The surface covered by this nanobody is a glutamate-rich helical stretch, with a neighbouring loop and strand, on an EthD domain-containing protein from the fungus Periconia. The target sequence may be a single domain of that protein.

Target: MSTSTAKPAVIITCLYPRVPEFSFNTDYYLSTHIPLAKELWGPLGMGRVSVAEVTGSPDYAYKITIEFKDLESWETALEDESTRRLGDDGKNFTNSKPVFIAGNVIG

Starting nanobody: EVQLVESGGGLVQPGGSLRLSCAASGFFNVVDRLSWVRQAPGKGLEWVSYISLIRGRTNYADSVKGRFTISRDNSKNTLYLQMNSLRAEDTASYYCARENFMSPEDDVWGQGTLVTVSS

Folding the sequences together gives this model.
């Protein structure tokens, strides 16, 4: 739990599970969804975002690493009314529901 | 699956108090928030209060600030709404909800509990 502005205090991992008939429009995700996330969450403390296609796992297809200023900022982002737009956008690129894991940076 | 069951509604005189409970079964994700939402007869839904599961931050509609208090007992998986100084306009069905703004189609609502403030 840190308010440091030079280094993120929190890392968020977003995972998209592999589901029956899994589909994921990567072009839309990268060209539309991620820019929307940056627009909405950037002012709320979101920093660097990295998107990776998962290898070697039967359980997850995509992993996104999202840096946040601190845990309070992540809490604010999840509760901001505009975040509903980001959640609703999921239907435009995938039939999978994301799982979010937050961690305090300790190293 | 998450199920929510509200209780504690009833008839109360203006100025009185009630405590609503929302018993939850199943798991909450830390990214969820728990809310009380009400619907007065013939009106739309009005968010009353919510509590965040990440840090327990609370928020209230202006219409209830200072009179209502949301709280949670994690050991009992139960959400509460303490309602004081009740007014006729607080008459409504009160719903407990689990909201996830990143997966809104998965929001869960209870069946509601009726609060009637008779004047």
């Amino acid at each position: 739990m840190s308010t440091s502005t030079a280094k993120p205090a929190v890392i968020i991992t977003c995972l998209y599970p592999r589901v029956p008939e899994f589909s994921f429009n990567t072009d839309y995700y990268l060209s539309t969804h991620i820019p929307l996330a940056k627009e909405l969450w950037g002012p709320l403390g979101m920093g660097r975002v990295s998107v990776a296609e998962v290898t070697g796992s039967p359980d997850y297809a995509y992993k996104i690493t999202i840096e946040f200023k601190d845990l309070e900022s992540w809490e604010t982002a999840l509760e901001d009314e505009s975040t509903r737009r980001l959640g609703d956008d999921g239907k435009n690129f995938t039939n999978s529901k994301p799982v979010f894991i937050a961690g305090n940076v300790i190293g | 699956e998450v199920q929510l069951v509200e209780s504690g509604g009833g008839l109360v005189q203006p100025g009185g108090s009630l405590r609503l409970s929302c018993a939850a079964s199943g798991f909450f994700n830390v990214v969820d928030r728990l809310s009380w939402v009400r619907q007065a007869p013939g009106k739309g839904l009005e968010w009353v209060s919510y509590i965040s599961l990440i840090r327990g931050r609370t928020n209230y509609a202006d219409s209830v600030k200072g009179r209502f208090t949301i709280s949670r007992d994690n050991s009992k998986n139960t959400l509460y709404l303490q309602m004081n100084s009740l007014r006729a306009e607080d008459t409504a069905s009160y719903y407990c909800a689990r909201e996830n703004f990143m997966s809104p189609e998965d929001d869960v609502w209870g069946q509601g509990t009726l609060v009637t403030v008779s004047s």

Residues are numbered sequentially along each chain, not by an antibody scheme. All structures and effects on binding come from a model's predictions, not from measurement. Each round mutates the baseline, the best design so far.

Round 1 makes I54→L and R55→L in CDR2 and M102→L in CDR3. I54 packs against target L71, E75 and L78, and R55 forms salt bridges with target E72 and E75. M102 lies among target W41, T83, L86, G87 and F100.

The variant is predicted to bind better and becomes the baseline. L54 packs on E75, while L55 loses the salt bridges but retains packing on L71, E72 and E75 and a backbone hydrogen bond to E75. L102 trades L86 and G87 for L78. Leucine may fit that largely nonpolar patch well, but the three mutations cannot be credited separately.

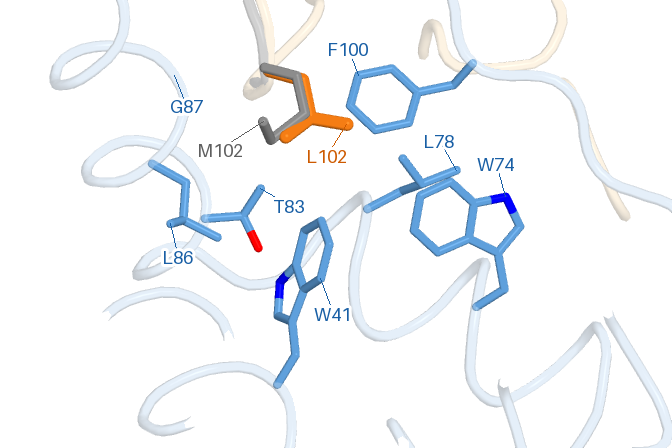
M102→L near target W41, L78, T83 and F100, with the old side chain gray, the new one orange and target residues blue. Only one of the repeated predictions is pictured each time, with dashes for its possible hydrogen bonds; some don't hold up in repeat predictions, and the text doesn't count them.

Round 2 tries L102→V, shortening the side chain that rests on target W41, L78, T83 and F100. This is predicted to weaken binding greatly, and the model cannot place the nanobody with confidence. Valine is also nonpolar, but it branches close to the backbone and probably lacks the reach to fill the patch. L102 stays.

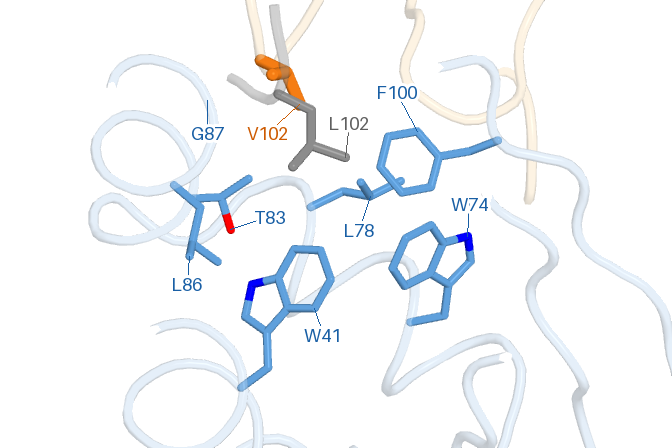
L102→V beside target W41, L78, T83 and F100.

Round 3 makes S52→D in CDR2, where the serine packs against target E75 and hydrogen-bonds to it. The variant is far inferior by the score, has no reliable pose and is dropped. A likely cause is repulsion between the new carboxylate and target E75 and E79.

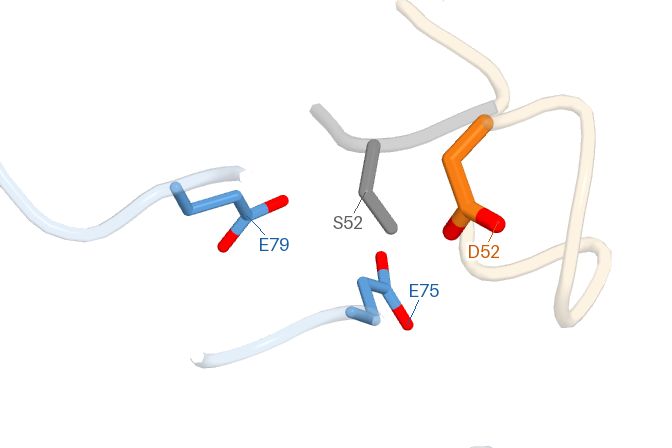
S52→D beside target E75 and E79.

Round 4 combines Y50→S, R57→K and D106→S. In CDR2, Y50 packs on target E79, and R57 pairs with target E75 and hydrogen-bonds to T76 and the E72 backbone. D106, in CDR3, forms a salt bridge with target K97.

Predicted binding is much worse, with no trustworthy docking, so the baseline stands. The serines remove an aromatic ring and a charge, and lysine offers fewer hydrogen bonds than arginine. Any of these losses could be responsible.

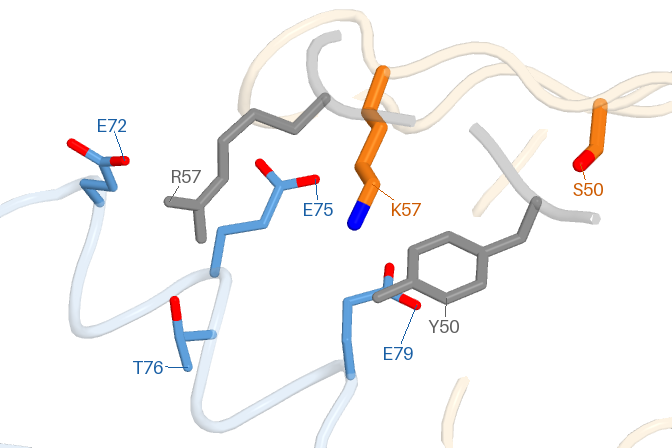
R57→K and Y50→S with target E72, E75, T76 and E79.

Round 5 brings R33→A, Y50→G and S103→T. R33, in CDR1, has a salt bridge to target E81, Y50 leans on target E79, and S103, in CDR3, only grazes target G87 and K97. The set is predicted to bind far more weakly and is discarded, its placement uncertain. Losing the tyrosine is a plausible cause, shared with round 4, though neither round isolates it.

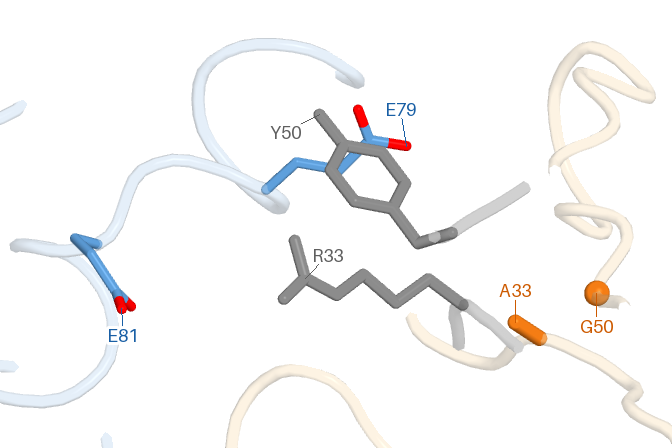
R33→A and Y50→G with target E79 and E81.

In round 6, L102→Q puts an amide where leucine meets target W41, L78, T83 and F100. By the score this is greatly inferior, and no convincing complex emerges, so leucine remains. Glutamine has the length that valine lacks, but its polar end is probably costly to bury against nonpolar side chains.

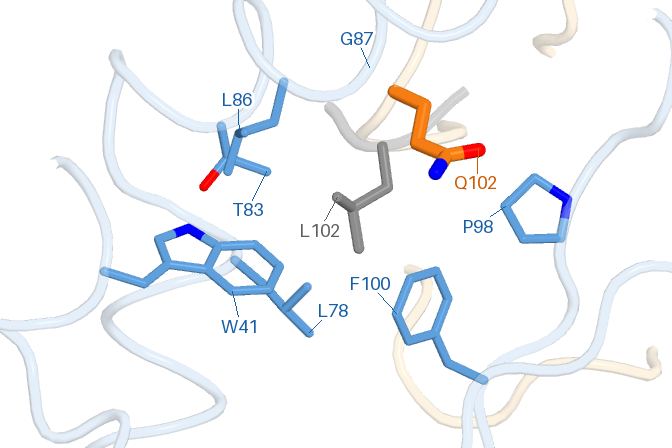
L102→Q among target W41, L78, T83 and F100.

Round 7 pairs V31→A in CDR1 with L55→T. V31 touches target L78, and L55 covers target L71, E72 and E75. The pair is predicted to weaken binding sharply, leaves the binding mode unresolved and is not kept. Both side chains shrink, so lost packing at either site could explain the result.

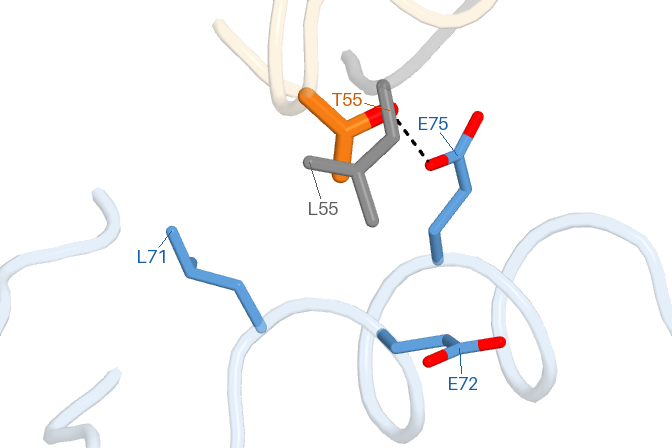
L55→T next to target L71, E72 and E75.

Round 8 replaces three leucines through L54→G, L55→H and L102→I. L54 contacts target E75, L55 spans target L71, E72 and E75, and L102 occupies the patch around target W41 and F100.

This design is predicted to bind much worse and is set aside without a dependable pose. Isoleucine branches near the backbone as valine does, which may suit position 102 poorly, but the two CDR2 mutations could equally be to blame.

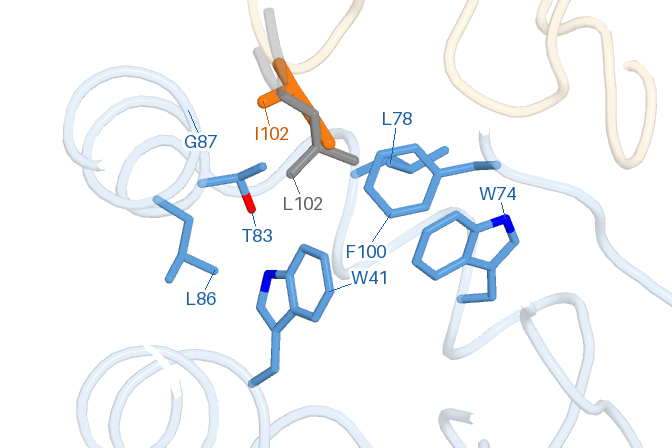
L102→I near target W41, L78, T83 and F100.

Round 9 makes S52→P and G56→D in CDR2. S52 hydrogen-bonds to target E75, which G56 only brushes. The variant is predicted to bind more weakly, and the baseline is unchanged.

P52 still packs on E75 but cannot donate a hydrogen bond, and D56 finds no lasting partner. Binder F27 and N29 gain contacts with the target strand at V99 and F100. Meanwhile Y50 loses target E79, L54 loses E75, and L55 loses its backbone hydrogen bond. Proline's rigidity, or an added acid near the glutamates, may be pulling CDR2 off the helix.

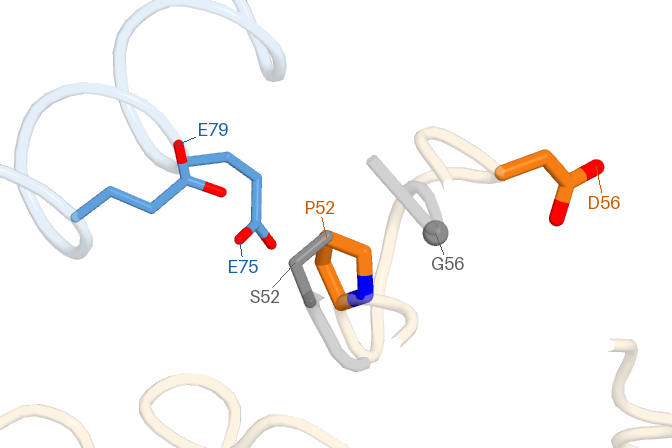
S52→P and G56→D with target E75 and E79.

Round 10 tests D106→Y, at the aspartate that packs and pairs with target K97. The result is far inferior by the score, with the nanobody's position in doubt, and D106 stays. A neutral ring cannot form the salt bridge, and its bulk may also be hard to accommodate.

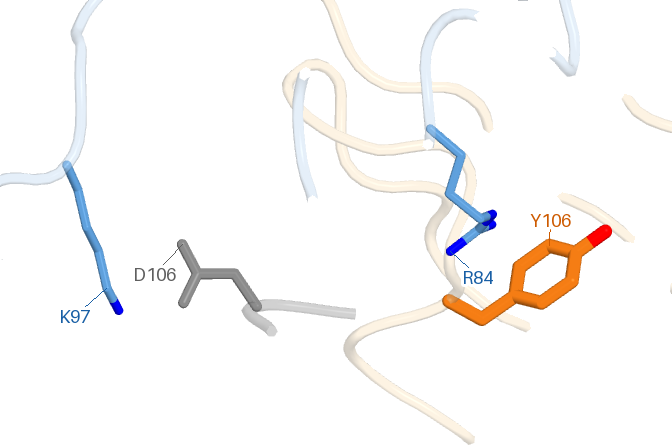
D106→Y, overlaid on the earlier design's pose, with target R84 and K97.

Round 11 introduces N29→D in CDR1 together with S52→A. N29 has no persistent contact with the target, while S52 supplies its hydrogen bond to target E75. The variant is predicted to bind more tightly, and both mutations enter the baseline.

D29 likewise has no stable partner, and A52 keeps only the packing on E75. These contacts do not explain the gain, though they suggest that the serine's hydrogen bond is dispensable.

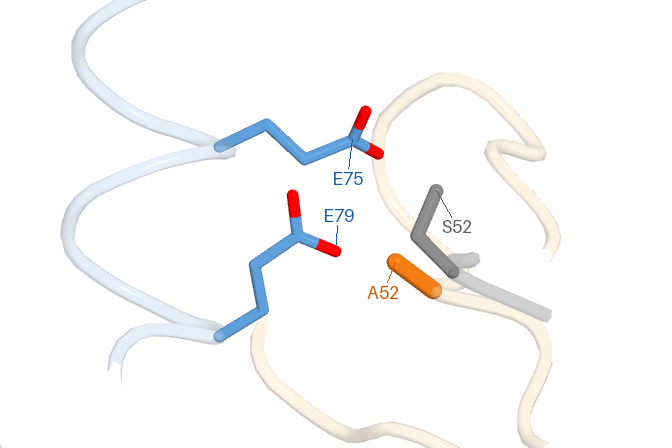
S52→A beside target E75 and E79.

Round 12 makes D106→F, again at the partner of target K97. The mutation is predicted to weaken binding severely, yields no credible pose and is rejected. Rings with and without a hydroxyl fare alike here, which points to the lost charge or the added bulk.

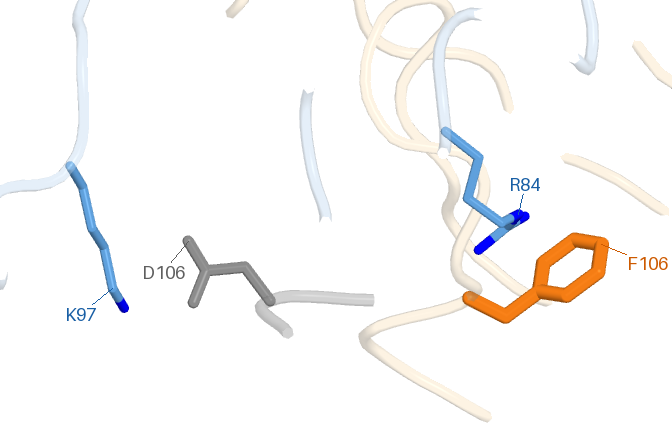
D106→F, superimposed on the earlier design's pose, with target R84 and K97.

Round 13 combines L55→Y, F101→Y and L102→R. L55 sits on target L71, E72 and E75. In CDR3, binder F101 lies along target E79, D80, E81, T83 and R84, and L102 fills the patch by target W41 and F100.

The design is predicted to bind far worse, cannot be docked reliably and is dropped. Burying a charge at 102 is a likely problem, in line with the glutamine result, but the tyrosines are not tested separately.

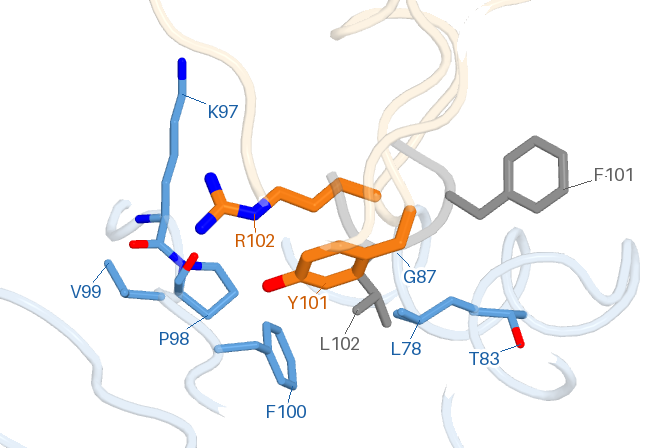
L102→R and F101→Y, laid onto the earlier design's pose, near target L78, T83, G87 and F100.

Round 14 makes A52→T, F101→M and S103→T. A52 packs on target E75, binder F101 runs along the target from E79 to R84, and S103 lightly touches target G87 and K97. The variant is about level with the baseline by the score and is not adopted.

T52 restores a hydrogen bond to E75, M101 packs on target L78 and makes a backbone hydrogen bond with R84, and T103 packs on G87. Binder D29 now engages target F100, and binder V30 takes over target W74 from L54. The salt bridges from R33 to target E81 and from R57 to E75 disappear, so gains and losses may cancel.

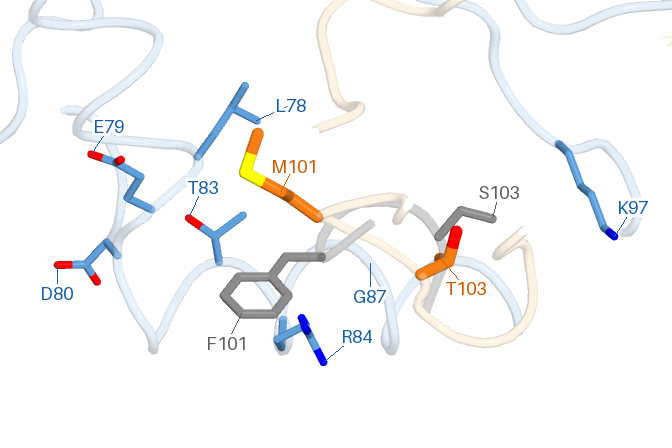
F101→M and S103→T with target L78, E79, R84 and G87.

Round 15 couples A52→T with P104→G in CDR3. The alanine rests on target E75, and the proline on target R84 and G87. Together they are predicted to strengthen binding, and both join the baseline.

T52 packs on E75 and hydrogen-bonds to it, while G104 has only a glancing contact with R84. Binder D29 again packs on target F100 and bonds to its backbone, and V30 reaches target W74. R33 loses its salt bridge, and L54 its packing on W74 and E75. The CDR1 contacts appear in both threonine variants, so T52 may encourage that shift. Glycine may let CDR3 settle, but neither mutation is tested alone.

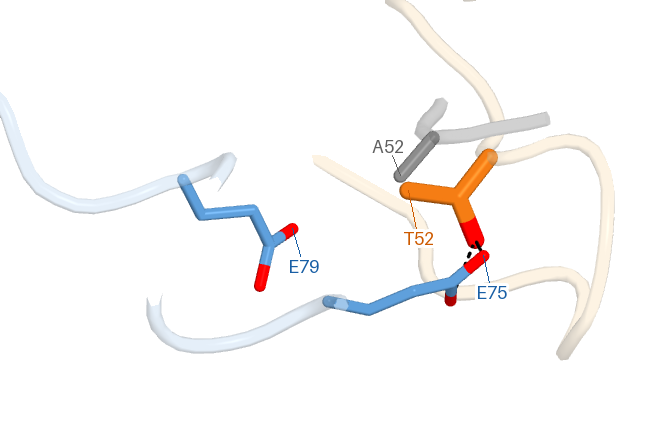
A52→T beside target E75 and E79.

Round 16 makes L53→I at a CDR2 position that scarcely reaches target E75. The variant is superior by the score and becomes the baseline. I53 is just as peripheral, so contacts do not account for the gain, although an effect on loop shape is possible.

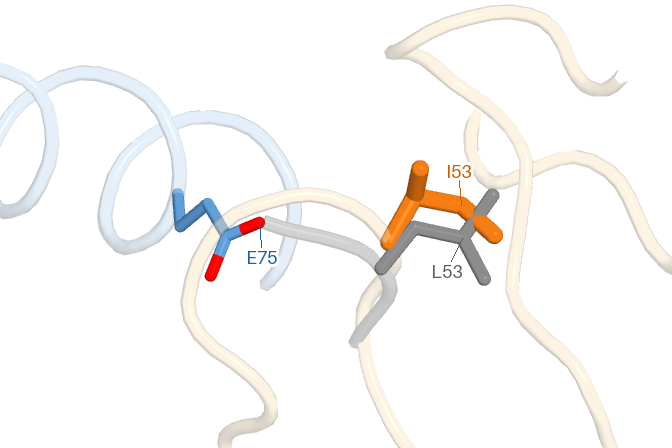
L53→I near target E75.

This design is the best overall. It carries N29→D, S52→T, L53→I, I54→L, R55→L, M102→L and P104→G, has a confidently modelled interface, and is predicted to bind far better than the starting nanobody.

Final nanobody: EVQLVESGGGLVQPGGSLRLSCAASGFFDVVDRLSWVRQAPGKGLEWVSYITILLGRTNYADSVKGRFTISRDNSKNTLYLQMNSLRAEDTASYYCARENFLSGEDDVWGQGTLVTVSS

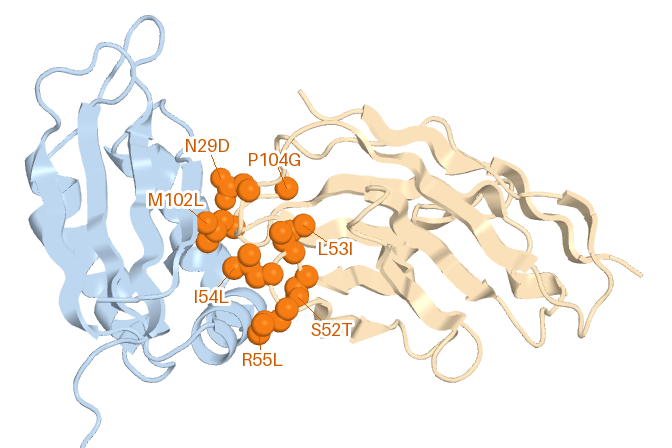
The whole final complex, with the target pale blue, the binder pale orange and side chains that differ from the start as orange spheres.

The predictions favor a binder that covers the target's nonpolar patch while meeting its charged residues selectively. Leucine suits binder position 102, against target T83, G87 and F100, whereas valine and glutamine are strongly disfavored. Position 106 does best as aspartate opposite target K97, and aromatic rings there should be avoided.

Along the acidic helix, the predictions favor a small, uncharged residue at 52, with threonine able to bond to target E75 and aspartate to be avoided. Leucine at 55 can cover target L71, E72 and E75 without salt bridges. Y50 and R57, which engage target E79 in the final model, appear worth keeping, although they are only mutated in combinations. In the same model, binder D29 holds the backbone of target F100, V30 and V31 pack on target W74 and F100, and binder F101 rests on target L78 and E79.